The target is a DUF429 domain-containing protein from the Terrabacteria group.

Target sequence: MANGLNISFPPKKQSLADIVRYAEQNNVVAVAIDAQLTSSINDENGFRSSDLQLRGLLPPKFKVWVASQNSMMAVPIRGRQLAEALSPCVGTIIETHPRSCLHFANPDIPEVVQNYKKDDGEIYRRTLWERWIKLFNINGDISEISDGALDSIVCATVAYLFHQEPSRLLKLQYSEHNKTGRGPFYVLYPEFN

Starting minibinder sequence: MTDKELAKAALLAFIANSEAGDEDFDLDDFDYEDEEWEMVFSVIERNGDIAKAFNIGFKAIDRGKDGNKLSDDQKQIIRDVADKL

A model of the two together, with the target as the first chain:
């Protein structure tokens, strides 16, 4: 009742400036970003050592979820811009990968994690949401679960765990060339027994 | 099958299923065992052009339904890579 995590407001699309303003005004302590915050300088194909490690932790067919930087185009740029903009006011900025975290928390229903991004995947998104908030004792609900909303609560949970229960997170190796000063890459520890 | 043959077959399957209008085509429809997926991703990880072509196909099937449709340009990118395998 009184001892859970609380959702402050529903997920929504915001500009980088709006995100920074919120973080400053609310004394945000930690942010986890679903984007590549570091570069692979030595791999022309755009895979970081951490990307390859994460791929090795997933069932082989699900390696598709971890793309190279070259395949993601603007996503790494926007994530790095956000991290840079937040760095003056947020003490902890980390990278995470929500779909892998959802898989590691739900190894019994891999087909649900495989399908939540489908356009008609609301039942899968609702299933993952309900299991996630129960698993992490999160208070609150929202009426529509987009894949972005689900990914956002996973990111928020990882940021919380970094400070409160860091043993539940796996730091992926070689968070290479963090020129922004951010971005150890953390995911939920696989096989969470 | 060799790792290149598996990768080529997968790339061509993206095109064939887009042209057939199969809105439900998904990872399980490749009918690849874990070992075959490992071989395919080994090929993907070695070449950025192959990785890009696979990302186009995988993103299309990840959305399903209306998202399964590949544009003519997307199909050509995939076909050019498949022809080199």

All structures and outcomes here are computed rather than measured, so every statement about binding is a prediction drawn from a modeled interface.

Step 1 applies R46N + N55D to the starting binder, and predicted affinity rises. On binder helix 3, N55 lies against target S71 and hydrogen-bonds to its backbone. D55 instead bonds to the side chain of target S71 and the backbone of target S68, and also meets target A67. Hydroxyls and backbone amides are natural partners for a carboxylate, which may explain the gain, although neither edit is tested alone. Binder position 46 gives up its backbone hydrogen bond to target N45, while binder A51 settles against target F47. This design becomes the template, the running best on which further edits are made.

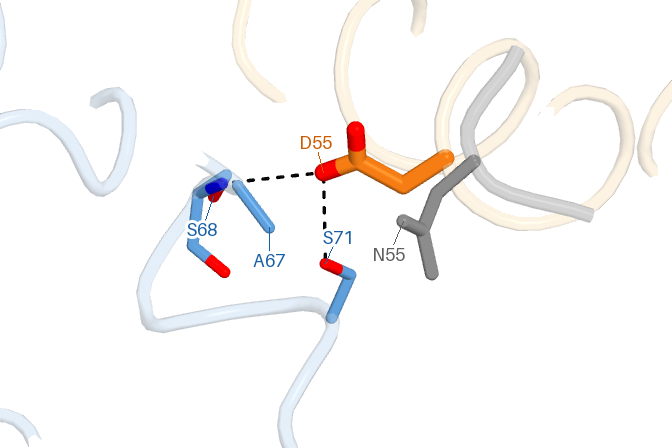
N55D beside target A67, S68 and S71, with the old side chain in gray, the new one in orange and target residues in blue. The close-ups each come from a single predicted structure, whose polar contacts are dashed; some don't hold up in repeat predictions, and the text doesn't count them.

Step 2 makes E45Y, and predicted affinity falls sharply. On binder helix 2, either residue leans on target L52 and makes a backbone hydrogen bond to target N45, but only glutamate forms a salt bridge with target R55. Losing that charge pair is the likely cost, and the template keeps E45.

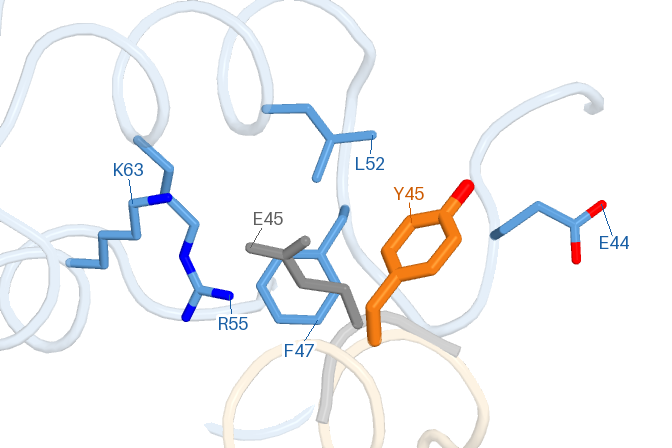
E45Y among target E44, F47, L52, R55 and K63.

In step 3, D34N + G48A + D62L + R63I is predicted to destabilize the complex severely. The variant cannot be placed reliably on the target, so its contacts are unknown. In the template, binder D62 pairs with target R99, and binder R63 with target D119 and D147. Hydrophobic replacements cannot form these salt bridges, a plausible cause, though the other edits may contribute. All four are discarded.

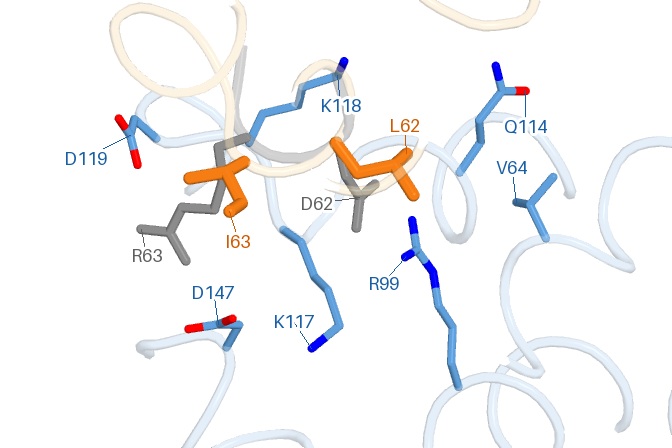
D62L + R63I, laid onto the template's pose, near target R99, K117, D119 and D147.

With F41N in step 4, predicted affinity rises. The phenylalanine on binder helix 2 rests against target R55, K63 and V64. Asparagine stays against target K63 and adds hydrogen bonds to target R55 and the backbone of target P60. A smaller, polar residue seems to suit these charged surroundings better than an aromatic ring, even though binder E38 loses its salt bridge to target K63 in this model. N41 joins the template.

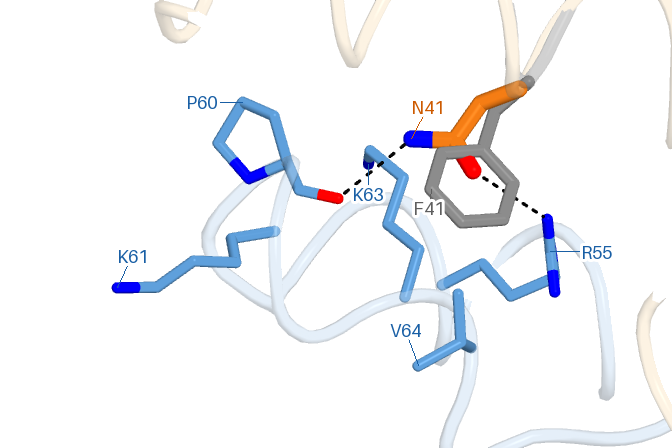
F41N with target R55, P60, K61, K63 and V64.

Step 5 combines I50A + K59F + D66E + G67H, which is predicted to stabilize the complex. In the binder loop after helix 3, G67 only grazes target D119, whereas H67 hydrogen-bonds to it. Binder A50 and F59 have no lasting partner on the target, and binder E66 merely brushes target D119. Elsewhere, binder F58 gains contact with target W65 as binder L27 leaves target V64. No single edit can be credited, and all four enter the template.

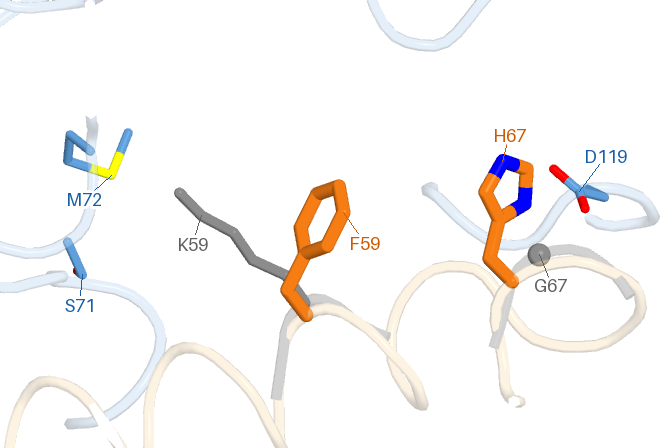
K59F + G67H near target S71, M72 and D119.

Step 6, E33T + N41A + K65P + H67G, leaves predicted affinity about level. Binder A41 still touches target K63 but lacks the hydrogen bonds of asparagine. Binder P65 trades a salt bridge with target D120 for contact with target D119, G67 loses the histidine's hydrogen bond, and position 33 stays off the interface. Unless the edits offset one another, this suggests that F41N helps mainly by removing bulk and that the H67 bond adds little. The template is unchanged.

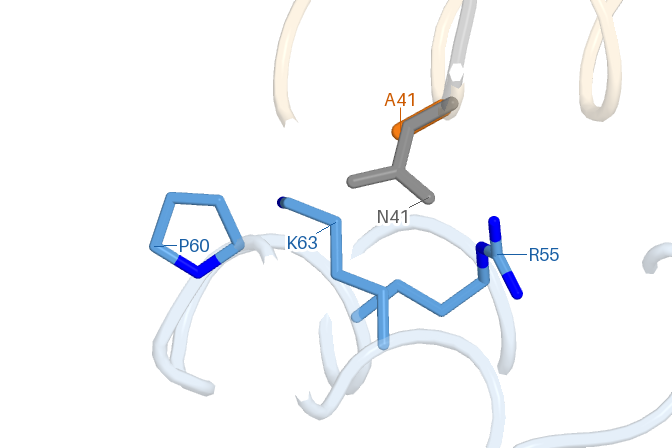
N41A beside target R55, P60 and K63.

After K65R in step 7, predicted affinity hardly moves. The binder's lysine forms a salt bridge with target D120, while arginine, despite its equal charge, finds no persistent partner. This loop interaction appears dispensable, as exposed salt bridges often are. The template retains K65.

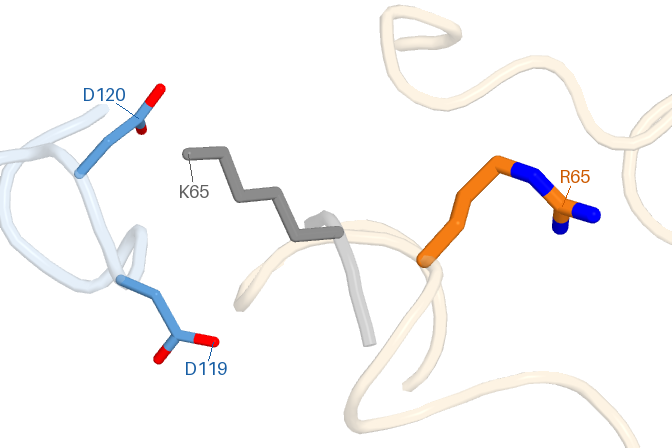
K65R near target D119 and D120.

D34E, in step 8, is predicted to leave the complex about as stable as before. Both acids sit against target P60 from binder helix 2, and the extra methylene reaches nothing new. The edit is not carried forward.

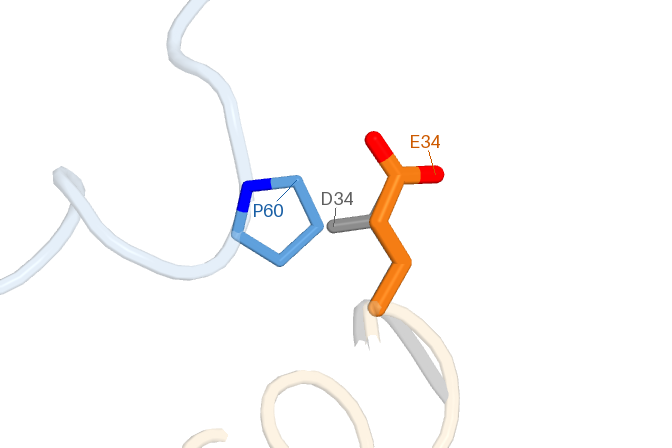
D34E next to target P60.

Step 9 introduces D26G + L27F + E38S + E45Y, and predicted affinity falls steeply. Binder Y45 offers target R55 a hydrogen bond in place of a salt bridge, and binder S38 cannot reproduce the glutamate's pairing with target K63, which is present in the current template. Binder position 27 shifts from target K61 to target V64 and Q114. Since E45Y is very costly alone, it probably accounts for much of this loss. The template stands.

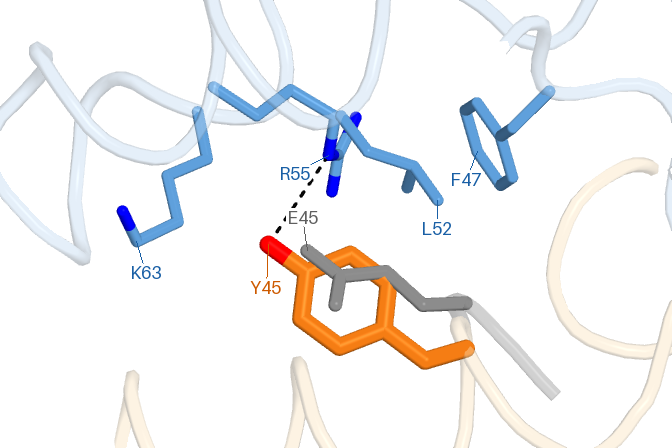
E45Y with target F47, L52, R55 and K63.

Step 10 takes D26G alone, and predicted affinity is essentially unchanged. Binder D26 only skims target Q114 and K118. Glycine loses these faint contacts, while binder L27 reaches target V64 and binder D28 hydrogen-bonds to target Q114. The loop seems able to adjust, making D26G an unlikely cause of the loss in step 9. D26 stays in the template.

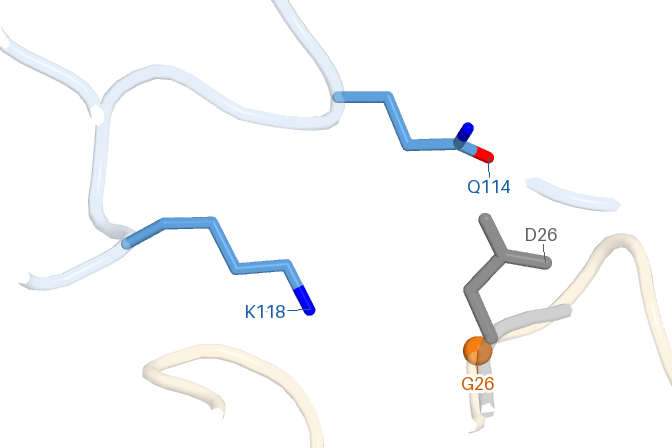
D26G near target Q114 and K118.

The edits of step 11, L27D + E45L + G48N + F58W, are predicted to destabilize the complex greatly. Binder L45 touches target F47 and R55 but has no charge to pair with the arginine. Binder D27 loses the leucine's contact with target K61, and the salt bridge from binder D28 to that lysine also goes. Binder W58 keeps target V64 but loses target W65. A new hydrogen bond from binder N48 to target N70 evidently does not compensate. The missing E45 is again a suspect, though not the only one, and the set is dropped.

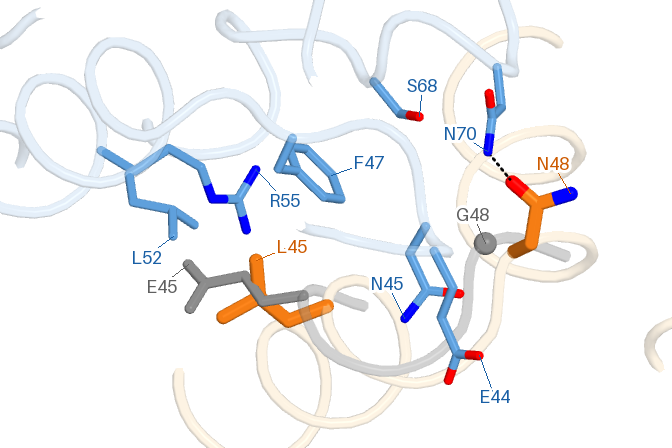
E45L + G48N among target N45, F47, L52, R55 and N70.

With D26E + D55E in step 12, predicted affinity falls. Binder position 26 remains at the fringe of the interface. Binder E55 still lies against target A67 and S71, but the aspartate's hydrogen bonds to target S68 and S71 disappear. The charge is the same, so the likely problem is a longer side chain that misplaces the carboxylate. Neither edit is kept.

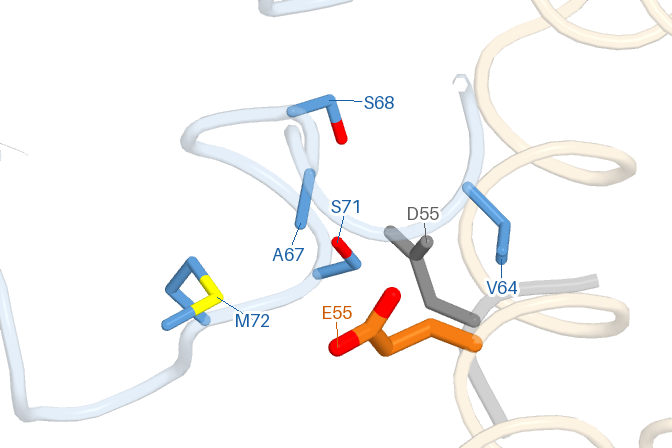
D55E with target V64, A67, S68, S71 and M72.

Step 13 makes R63Q, which is predicted to destabilize the complex. At the end of binder helix 3, arginine forms a salt bridge with target D147, and its backbone hydrogen-bonds to that of target D119. Glutamine makes only glancing contact with target K117, K118 and D119. Its neighbors loosen too: binder I61 loses its backbone hydrogen bond to target K118, and binder D62 parts from target K117. The arginine appears to anchor this end of the helix and remains in the template.

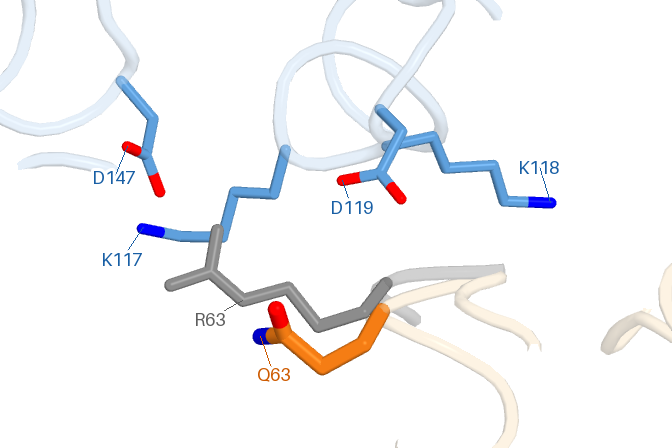
R63Q beside target K117, K118, D119 and D147.

For G64P, in step 14, predicted affinity holds roughly steady. Either residue in this binder loop only brushes the target. With proline, the hydrogen bonds from binder I61 to target K118 and from binder R63 and H67 to target D119 are lost at no clear cost. This suggests that the penalty of R63Q owes more to the missing salt bridge than to backbone bonds. The template keeps G64.

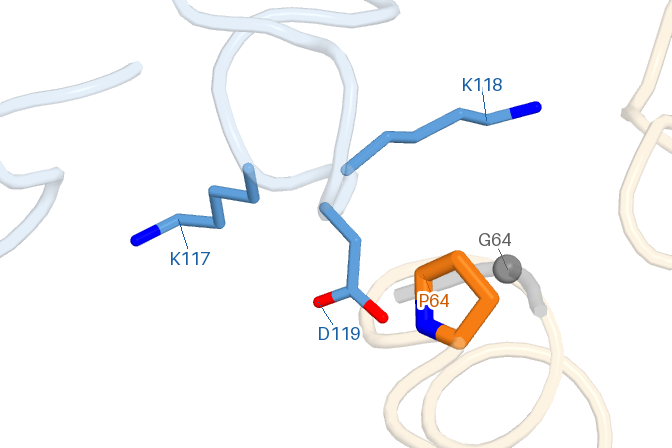
G64P near target K117, K118 and D119.

Step 15 brings L27M + E45D + F58L + K65L, and predicted affinity falls a long way. Binder D45 preserves the salt bridge with target R55 but no longer nestles against target L52 and R55 or bonds to target N45. Binder N41 also loses its hydrogen bond to target R55. Binder M27 still meets target K61, whereas binder L58 loses target W65 and binder L65 loses target D120. Position 45 may need reach as well as charge, but the smaller residue at 58 could share the blame. None of these edits is adopted.

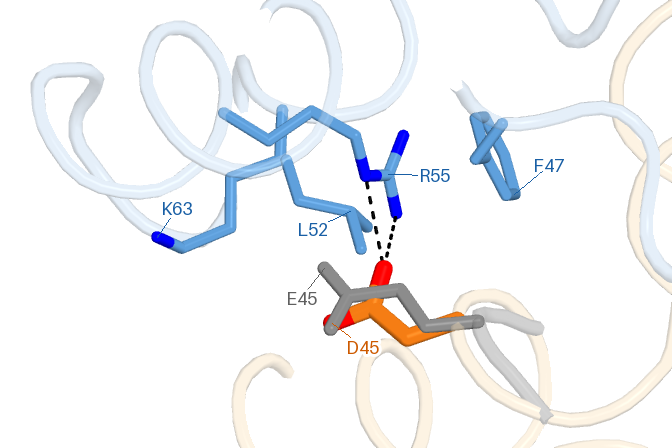
E45D among target F47, L52, R55 and K63.

In step 16, D62E + G64I is predicted to destabilize the complex. Binder E62 keeps the salt bridge to target R99 but leaves target K117, while binder I64 presses against target K117 and D119. Binder F58 loses target W65, and the backbone hydrogen bonds of binder I61 and R63 to the target vanish. New polar contacts from binder D26 and D28 do not make up the difference. Because G64P sheds the same backbone bonds without clear harm, altered packing is the likelier cause, though the edits are not separated. The template is retained.

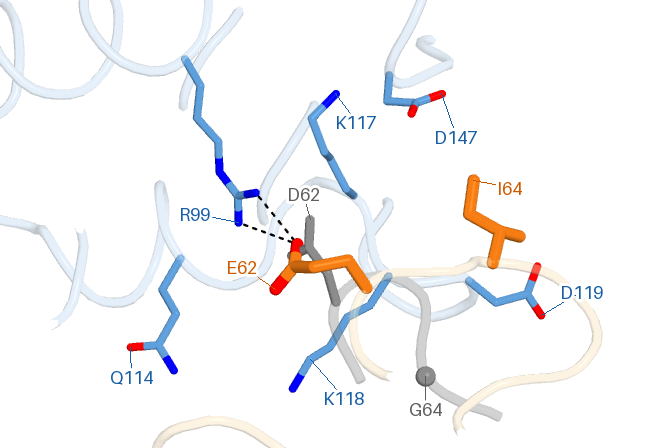
D62E + G64I with target R99, Q114, K117, K118, D119 and D147.

The best design overall is the template from step 5, carrying F41N + R46N + I50A + N55D + K59F + D66E + G67H. Its predicted affinity is far above that of the starting binder, and its interface is modeled with confidence.

Final sequence: MTDKELAKAALLAFIANSEAGDEDFDLDDFDYEDEEWEMVNSVIENNGDAAKAFDIGFFAIDRGKEHNKLSDDQKQIIRDVADKL

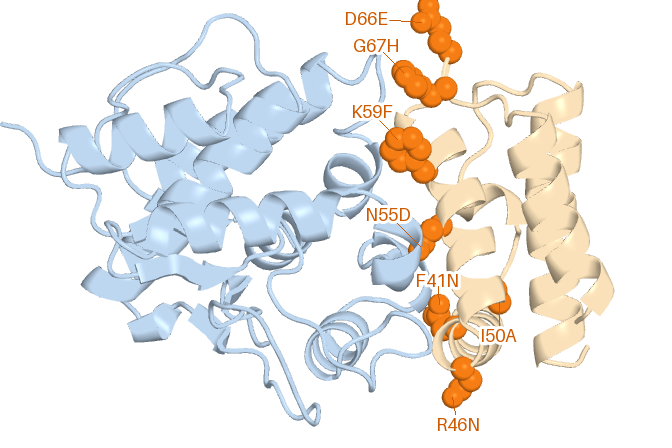
The whole final complex, with the target in pale blue, the binder in pale orange and side chains that differ from the start as orange spheres.

Against this target, the predictions favor precisely placed charges on binder helices 2 and 3. Single edits give the clearest support to glutamate at 45, facing target R55, and arginine at 63, facing target D147. Combined edits point to aspartate at 55 for target S68 and S71, aspartate at 62 for target R99 and K117, and, more tentatively, phenylalanine at 58 for target V64 and W65. At binder position 41, a compact residue such as asparagine is favored over phenylalanine. Binder W37 covers target P60 and K61 but is never varied, while binder positions 26, 34 and 65 tolerate the single edits tried.

The changes to avoid, by these predictions, are removing the charge at binder position 45 or 63 and, probably, swapping aspartate and glutamate at 45, 55 or 62, where side-chain length appears to matter alongside charge.